# Side-chain replacements in a minibinder against the DNA-binding protein HU

The target was HU, a histone-like bacterial DNA-binding protein, from Acidomonas methanolica.

Target sequence: MNTSDLIAQIAETTSRPKAEVKEILDAALDTIVAAAKKDEDVTLTGFGKFAVRHLAARTGRNPATGESIEIAATRKLAFTAGKGVKDALVLPKKPAKKAPATKKPPARKRA

The site spanned HU's N-terminal helices, the adjoining strands and a short later helix, combining aliphatic and aromatic side chains with polar and charged ones. The binder had 64 residues and two helices.

Starting design: SDPNAGLPPEQRAILRRLSDLMNELGEKLIEKVKSGEMSPEKAGKIYARVYQLIEEKWKEAENQ

The two are predicted to dock like this:
């Protein structure tokens, strides 16, 4: 779904003009990115929260060559959806990042 | 109070407009799912596309 299709879907669903929806989305995109650059979280009541995560600088190894490399500190913008939407809609899963081979056997609770 | 109080007033107004829009969108999507008009998967795709666009914009800004 491209941006134009998304705007049309939102406008139809909310009974708002496409131009209004586009204006809101464009301004919000710029605003959220600008806030994230300043390490400010953005909370959109009813929708969810954008939070800035910090990935520290670290020394790693290039798996192809085995050479030690420096990985610069960086930041990641993470979104957490609101409860009401999670309960009623099926949100698409993001592709999982390649995780270490960790098992997560559930701890059995005794109640 | 306003969870975005650390931002300038103009930016807070922009975010409030998005919040209002997304609250209305979420309510309408949930109604369509409950009535059977729309699958939960399709409704979830529409809703999620909004925050995916924002994440994509961040990635573009980070790579500059």
């Amino acid at each position: 779904m491209n941006t134009s299709d998304l705007i049309a879907q939102i406008a139809e669903t909310t009974s708002r003009p496409k131009a209004e929806v586009k204006e809101i989305l464009d301004a919000a995109l710029d605003t959220i990115v600008a806030a994230a650059k300043k390490d400010e979280d953005v909370t959109l009541t009813g929708f969810g929260k954008f939070a800035v995560r910090h990935l520290a600088a670290r020394t790693g190894r290039n798996p192809a060559t085995g050479e030690s490399i420096e990985i610069a500190a960086t930041r990641k913008l993470a979104f957490t959806a609101g409860k009401g939407v999670k309960d009623a809609l099926v949100l698409p899963k993001k592709p999982a990042k390649k995780a270490p081979a960790t098992k997560k056997p559930p701890a059995r609770k005794r109640a | 109070s306003d969870p975005n109080a650390g931002l300038p007033p103009e930016q807070r107004a922009i975010l409030r407009r998005l919040s209002d829009l997304m609250n209305e969108l979420g309510e309408k999507l949930i109604e369509k799912v409950k009535s059977g008009e729309m699958s939960p998967e399709k409704a979830g795709k529409i809703y999620a596309r909004v925050y995916q666009l924002i994440e994509e914009k961040w990635k573009e800004a980070e790579n500059q």

Nothing here was measured; every structure and outcome was predicted. Each variant was built on and compared with the working design, the best up to that point.

## p.Pro40Ala

Computationally, the binder carrying p.Pro40Ala bound comparably to the starting design. At the start of helix 2, alanine kept proline's contact and backbone hydrogen bond with target Val90, suggesting that the ring was dispensable. The replacement was not retained.

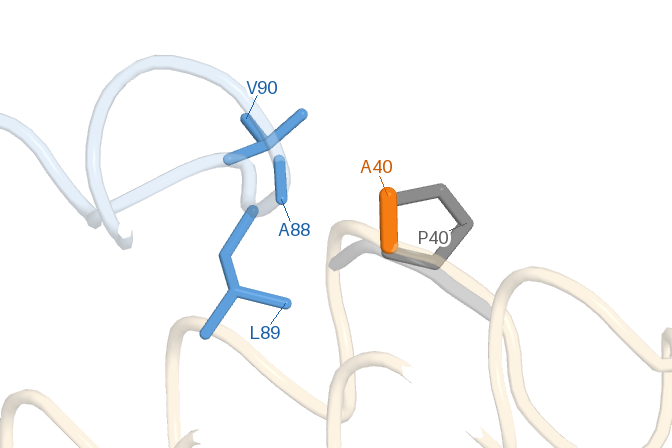
The p.Pro40Ala replacement, with the old side chain gray, the new one orange and target Ala88, Leu89 and Val90 blue. Here and below, any dashes link polar atoms that lie close in one sampled model; the text follows the consensus of the predictions, so the two can differ.

## p.Lys28His and p.Pro40Thr

Per the model, p.Lys28His with p.Pro40Thr probably did not alter affinity. Histidine in helix 1 met target Thr13 as lysine had, while threonine lost the backbone hydrogen bond to target Val90 at no evident net cost. Neither was kept.

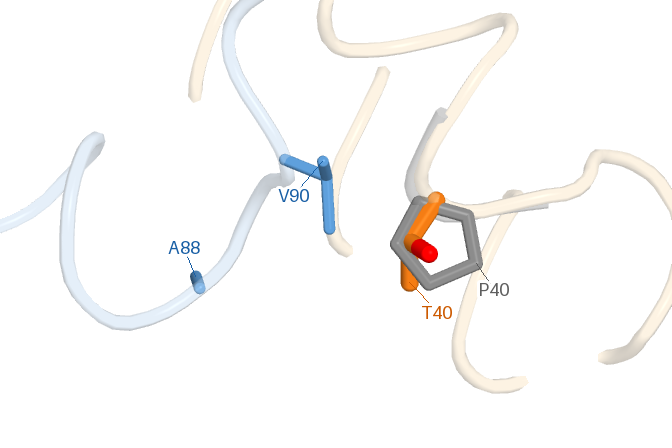
The p.Pro40Thr replacement beside target Ala88 and Val90.

## p.Ala5Lys

After p.Ala5Lys, the binder was predicted to hold HU about as tightly as the working design did. Neither residue at this N-terminal loop position engaged the target steadily, so the added charge apparently found no partner. Alanine stayed.

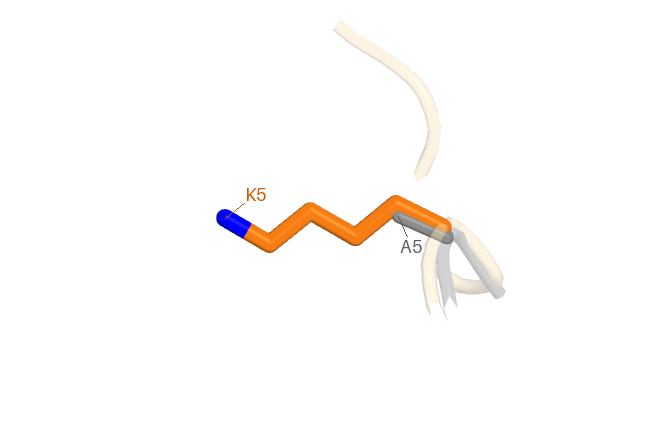
The p.Ala5Lys replacement, with no target residue near enough to draw.

## p.Lys28Gln

Next came p.Lys28Gln, giving a modelled binder about as tight as the working design. Glutamine preserved the contact with target Thr13, which seemed not to need a positive charge. Lysine remained.

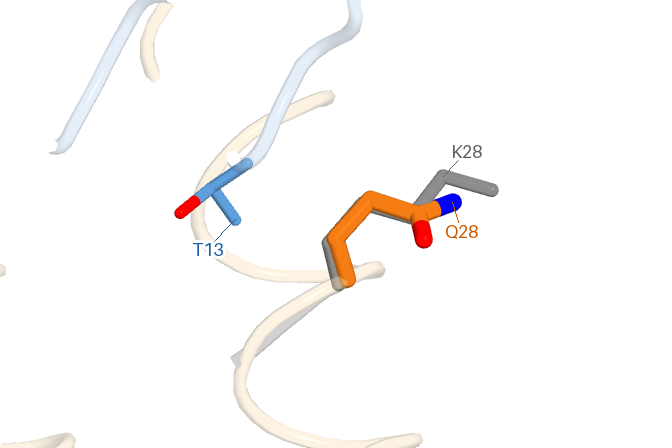
The p.Lys28Gln replacement beside target Thr13.

## p.Leu18Met and p.Glu55Asp

Computationally, the variant carrying p.Leu18Met and p.Glu55Asp bound more favorably than the working design, and both were carried forward. In helix 1, methionine lay against target Ile24, Ala28 and Leu44, as leucine had. In helix 2, glutamate had grazed target Leu77 and Phe79, while the shorter aspartate grazed only Leu77. Flexible methionine may have fitted its hydrophobic patch better, but neither replacement was tested alone, and the contacts did not explain the gain.

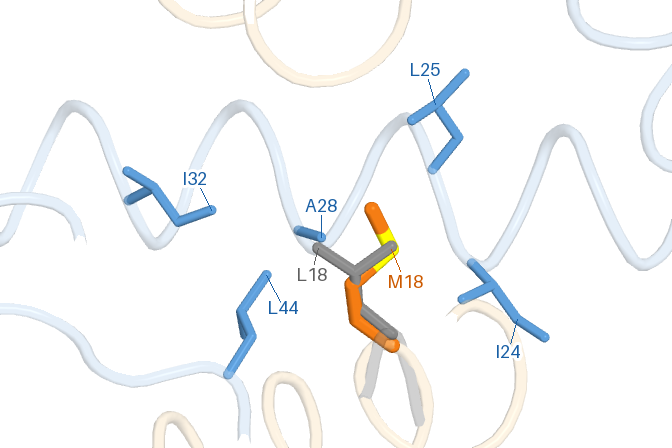
The p.Leu18Met replacement among target Ile24, Leu25, Ala28, Ile32 and Leu44.

## p.Tyr51Pro

Per the model, p.Tyr51Pro probably left affinity unchanged. Proline still met target Phe47, Phe50 and Phe79, although binder Ala43 lost touch with target Leu89. This tolerance was surprising, since proline is much smaller and usually strains a helix. Tyrosine stayed.

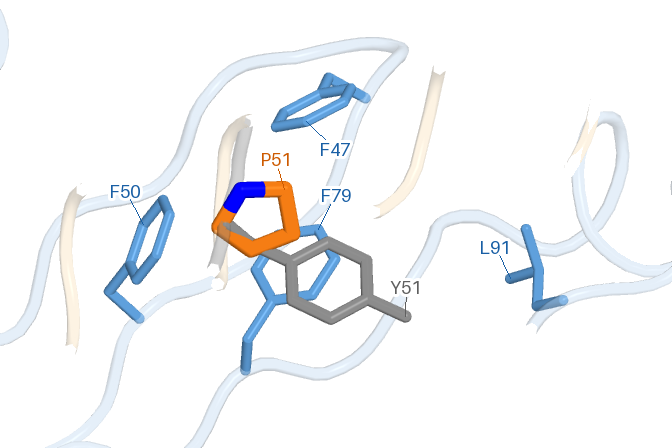
The p.Tyr51Pro replacement with target Phe47, Phe50, Phe79 and Leu91.

## p.Ile30Val and p.Trp58Phe

After p.Ile30Val and p.Trp58Phe, the predicted hold on HU was about as tight as before. Valine kept isoleucine's contact with target Ala88. Late in helix 2, phenylalanine kept tryptophan's contacts with target Val33, Ala36, Lys37, Arg75 and Leu77, and added Lys76. The smaller hydrophobic residues seemed sufficient but were not adopted.

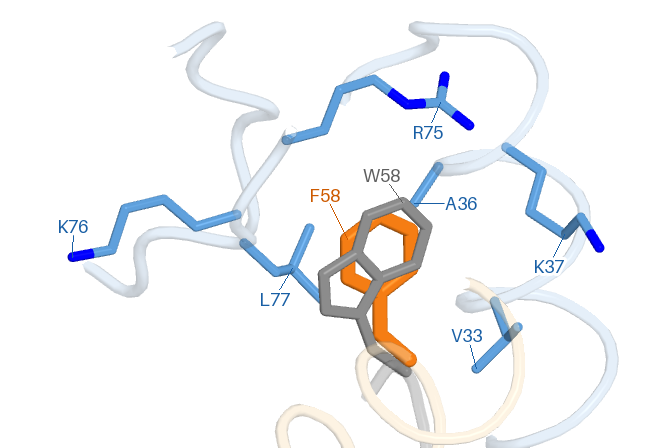
The p.Trp58Phe replacement among target Val33, Ala36, Lys37, Arg75, Lys76 and Leu77.

## p.Leu15Lys and p.Ser19Val

Evaluated together, p.Leu15Lys and p.Ser19Val gave a looser predicted binder than the working design and were discarded. In helix 1, leucine had nestled against target Thr31, Ile32, Val42 and Leu44, whereas lysine reached only Thr31. Valine, lacking serine's hydroxyl, lost the hydrogen bond to the backbone of target Thr45. The binder's N-terminal loop also released target Glu40 and Thr43. A charge in a greasy patch, the missing hydrogen bond or both could have been responsible.

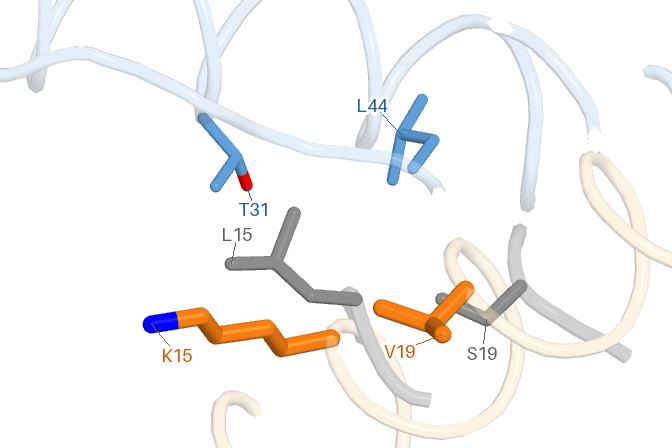
The p.Leu15Lys and p.Ser19Val replacements near target Thr31 and Leu44, with the old binder overlaid on the new pose.

## p.Trp58Phe

Computationally, the binder carrying p.Trp58Phe alone bound comparably to the working design. The smaller ring again covered tryptophan's patch and added target Lys76, suggesting that either aromatic residue could serve. Tryptophan remained.

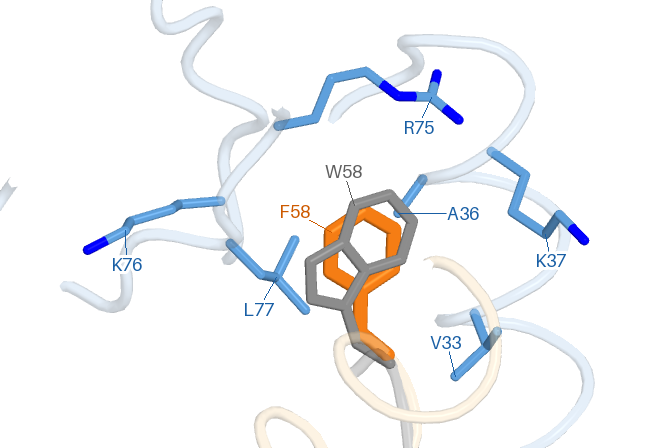
The p.Trp58Phe replacement with target Val33, Ala36, Lys37 and Arg75 to Leu77.

## p.Lys45Ala

Per the model, p.Lys45Ala probably had no effect on affinity. Lysine in helix 2 had only brushed target Pro92, and alanine brushed Val90 and Pro92, so there was apparently little to lose. The replacement was dropped.

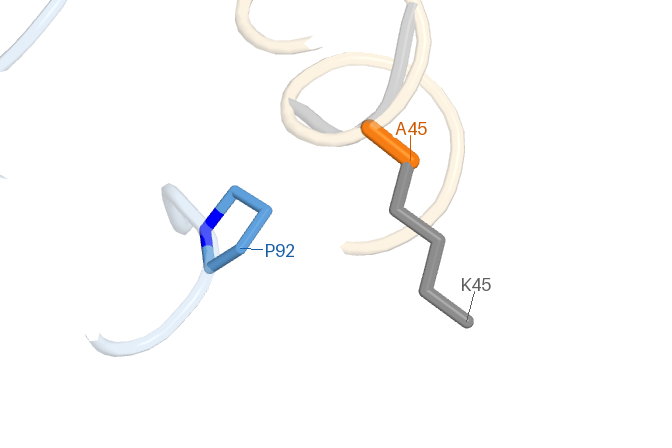
The p.Lys45Ala replacement near target Pro92.

## p.Gly6Asn

After p.Gly6Asn, the binder was expected to hold on about as tightly as the working design. At this loop position, both residues merely skimmed target Glu40, and the new amide gained no hydrogen bond to HU. Glycine stayed.

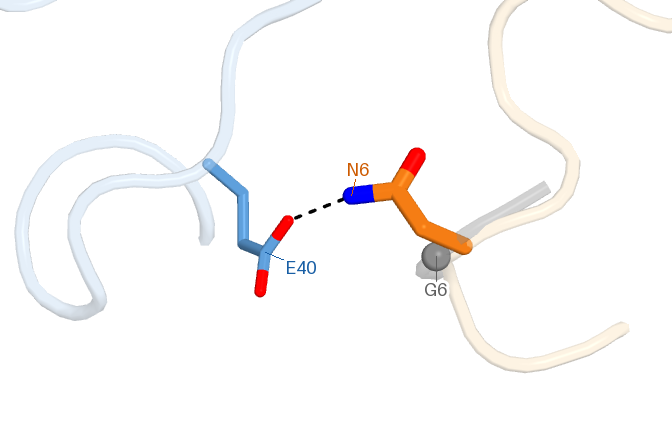
The p.Gly6Asn replacement near target Glu40.

## p.Asn4Tyr and p.Ala43Val

The pairing of p.Asn4Tyr and p.Ala43Val yielded a modelled binder about as tight as the working design. Tyrosine kept the loop's hydrogen bond to the backbone of target Thr43 and also leaned against that residue. Valine in helix 2 traded alanine's contact with target Leu89 for a faint one with Ala88. Elsewhere, binder Arg17 gained a salt bridge to target Glu20 while other loop contacts disappeared. Gains and losses may have cancelled, and neither replacement was kept.

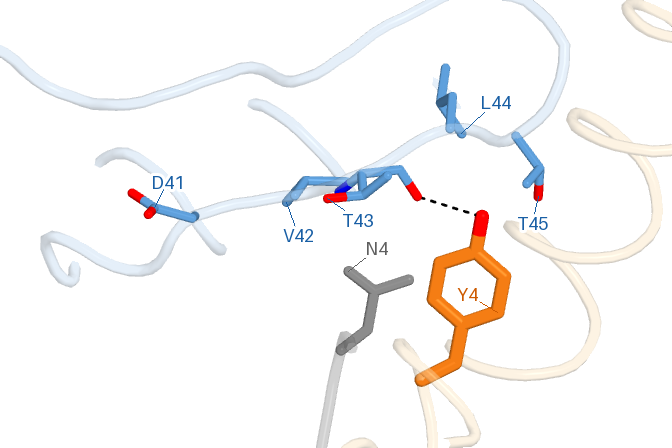
The p.Asn4Tyr replacement alongside target Asp41 to Thr45.

## p.Glu41Phe

Computationally, the p.Glu41Phe variant bound much as the working design did. Early in helix 2, phenylalanine rested on target Val90 like glutamate before it, finding no further partner for its ring. Glutamate remained.

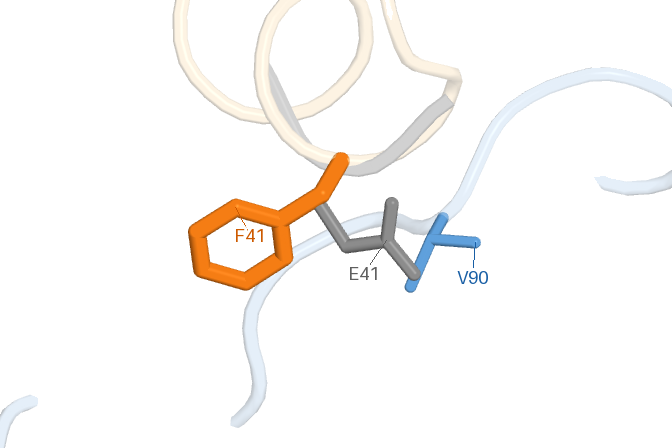
The p.Glu41Phe replacement beside target Val90.

## p.Ala48Met

Per the model, p.Ala48Met probably did not shift affinity. Alanine in helix 2 had touched target Pro92, whereas the longer methionine made no lasting contact, suggesting that this spot contributed little. Alanine stayed.

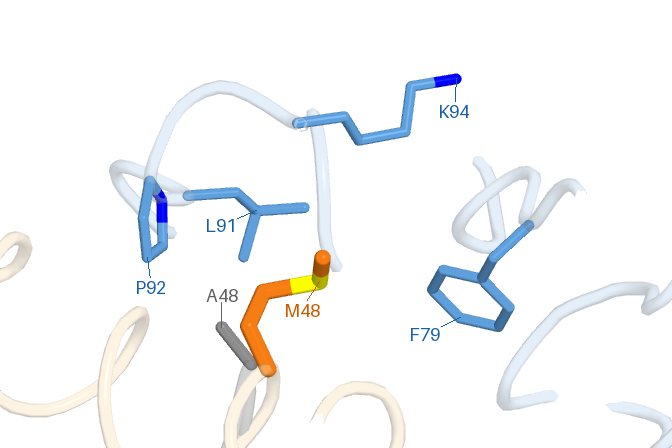
The p.Ala48Met replacement with target Phe79, Leu91, Pro92 and Lys94.

## p.Tyr47Glu and p.Val50Leu

After p.Tyr47Glu and p.Val50Leu, the binder was predicted to hold HU more loosely than the working design did, and both were rejected. In mid-helix 2, tyrosine had hydrogen-bonded to the backbone of target Phe47 and lain against Phe47, Val85, Leu89 and Leu91. Glutamate retained only Leu89. Leucine kept valine's contact with target Leu6 but lost Phe47, and the start of the helix released target Val90. Swapping a ring for a charge amid hydrophobic residues was a plausible cause, though the two effects were not separated.

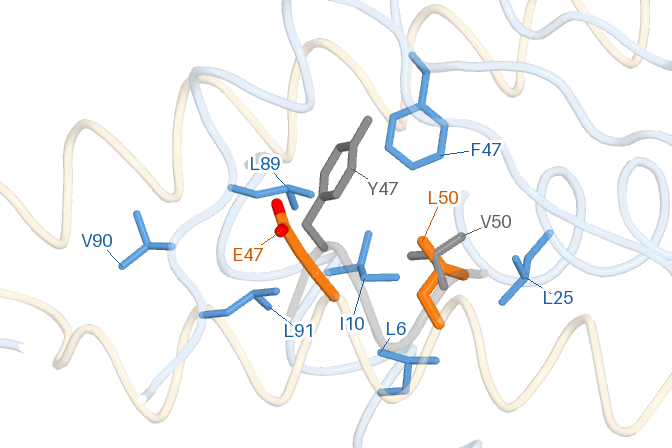
The p.Tyr47Glu and p.Val50Leu replacements with target Leu6, Ile10, Leu25, Phe47 and Leu89 to Leu91.

## p.Leu29Ile

Evaluation of p.Leu29Ile gave a tighter predicted binder, which became the working design. Leucine in helix 1 had rested on target Thr13, while isoleucine only grazed Thr13 and Ala88. Binder Tyr47 gained contact with target Ala88, binder Asn23 moved its hydrogen bond from the backbone to the side chain of target Thr45, and binder Pro40 released target Val90. The local contacts did not explain the gain; isoleucine's branching close to the backbone may have reseated its neighbours.

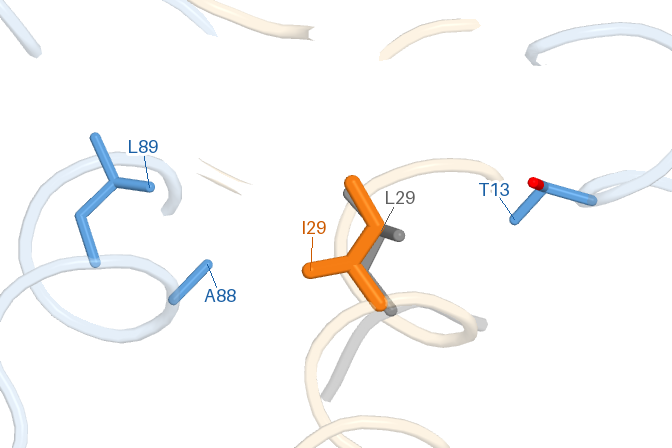
The p.Leu29Ile replacement with target Thr13, Ala88 and Leu89.

## p.Val33Ile and p.Val50Pro

Computationally, the binder carrying p.Val33Ile and p.Val50Pro bound far less favorably than the working design and was set aside. Isoleucine in helix 1 skimmed target Ala88 as valine had. Proline kept the contact with target Leu6 but lost Phe47, like leucine at this position earlier. That loss or a distorted helix 2 may have mattered, but the replacement was not isolated, and proline had been tolerated at binder position 51.

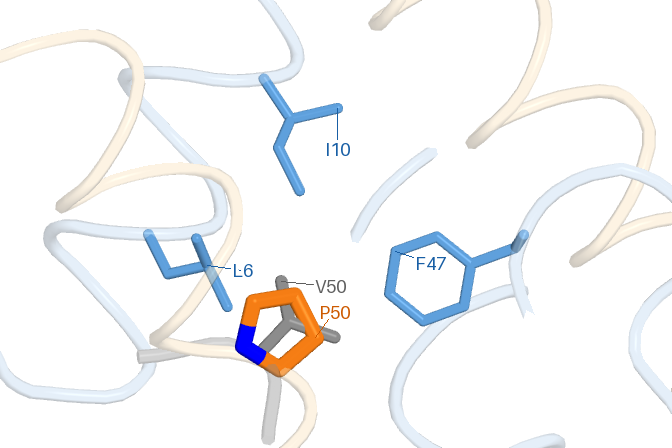
The p.Val50Pro replacement with target Leu6, Ile10 and Phe47.

## p.Leu25Phe and p.Arg49Val

Per the model, p.Leu25Phe with p.Arg49Val probably lowered affinity sharply, and neither was kept. Phenylalanine in helix 1 retained leucine's contacts with target Ile10, Thr13 and Thr14. Valine in helix 2 still met target Met1 and Leu6, and the hydrogen bond to the Met1 backbone survived. The contacts therefore left the drop unexplained, although crowding by the ring or loss of arginine's reach and charge was conceivable.

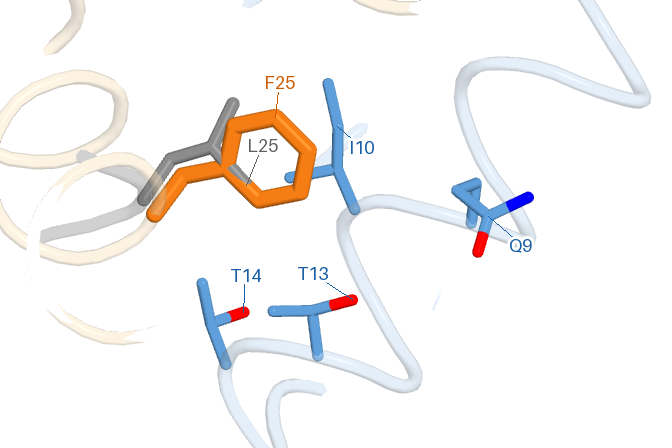
The p.Leu25Phe replacement beside target Gln9, Ile10, Thr13 and Thr14.

## p.Trp58Phe, revisited

After p.Trp58Phe in the updated working design, the predicted hold was again about as tight as before. Phenylalanine kept target Ala36, Arg75 and Leu77 and exchanged Lys37 for Lys76, apparently an even trade. Tryptophan stayed.

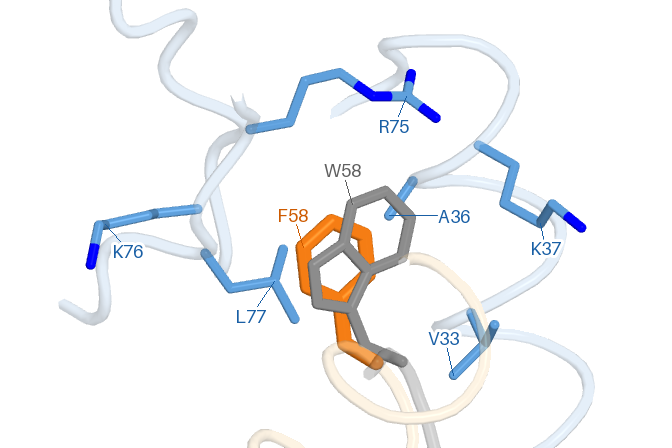
The p.Trp58Phe replacement beside target Val33, Ala36, Lys37 and Arg75 to Leu77.

## The design carrying p.Leu18Met, p.Leu29Ile and p.Glu55Asp

The best design overall combined these three replacements. It was predicted to bind far better than the starting design, with a confidently modelled interface.

Final sequence: SDPNAGLPPEQRAILRRMSDLMNELGEKIIEKVKSGEMSPEKAGKIYARVYQLIDEKWKEAENQ

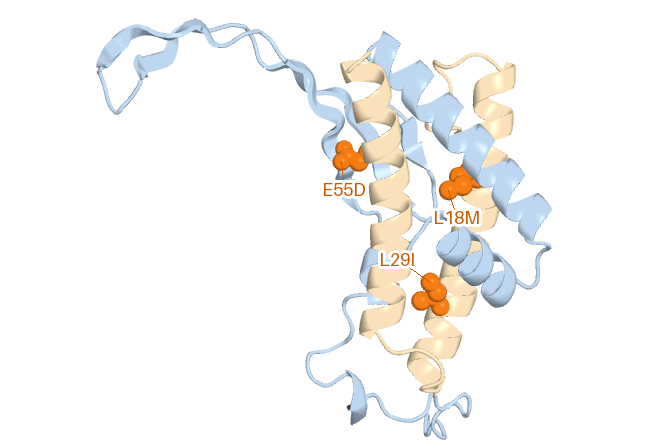
The whole final complex, with the target pale blue, the binder pale orange and the side chains that differ from the start as orange spheres.

## What the predictions favored against HU

The predictions favored a broad hydrophobic face across both binder helices. In helix 1, that meant flexible or branched nonpolar side chains: Leu15 against target Val42 and Leu44, Met18 against target Ile24, Leu25 and Ala28, and Leu21 and Leu25 against target Ile10 and Thr14. Isoleucine at binder position 29 was the only replacement to improve predicted binding on its own.

In helix 2, the models favored aromatic Tyr47 and compact Val50 against target Phe47, with binder Ile54 meeting target Leu29, Ile32 and Phe50. Binder position 58 accepted tryptophan or phenylalanine. Polar contacts completed the final interface: binder Ser19 and Asn23 hydrogen-bonded to target Thr45, while binder Glu24, Lys57 and Glu62 formed salt bridges with target Arg16, Asp30 and Arg75, respectively.

Replacements at binder positions 4 to 6, 28, 40, 41, 45 and 48 made little predicted difference. Every setback came from a pair, so individual blame remained uncertain. With that caveat, the predictions argued against charges at binder positions 15 and 47, leucine or proline at 50, removing the hydroxyl at 19, and combining a ring at 25 with loss of arginine at 49.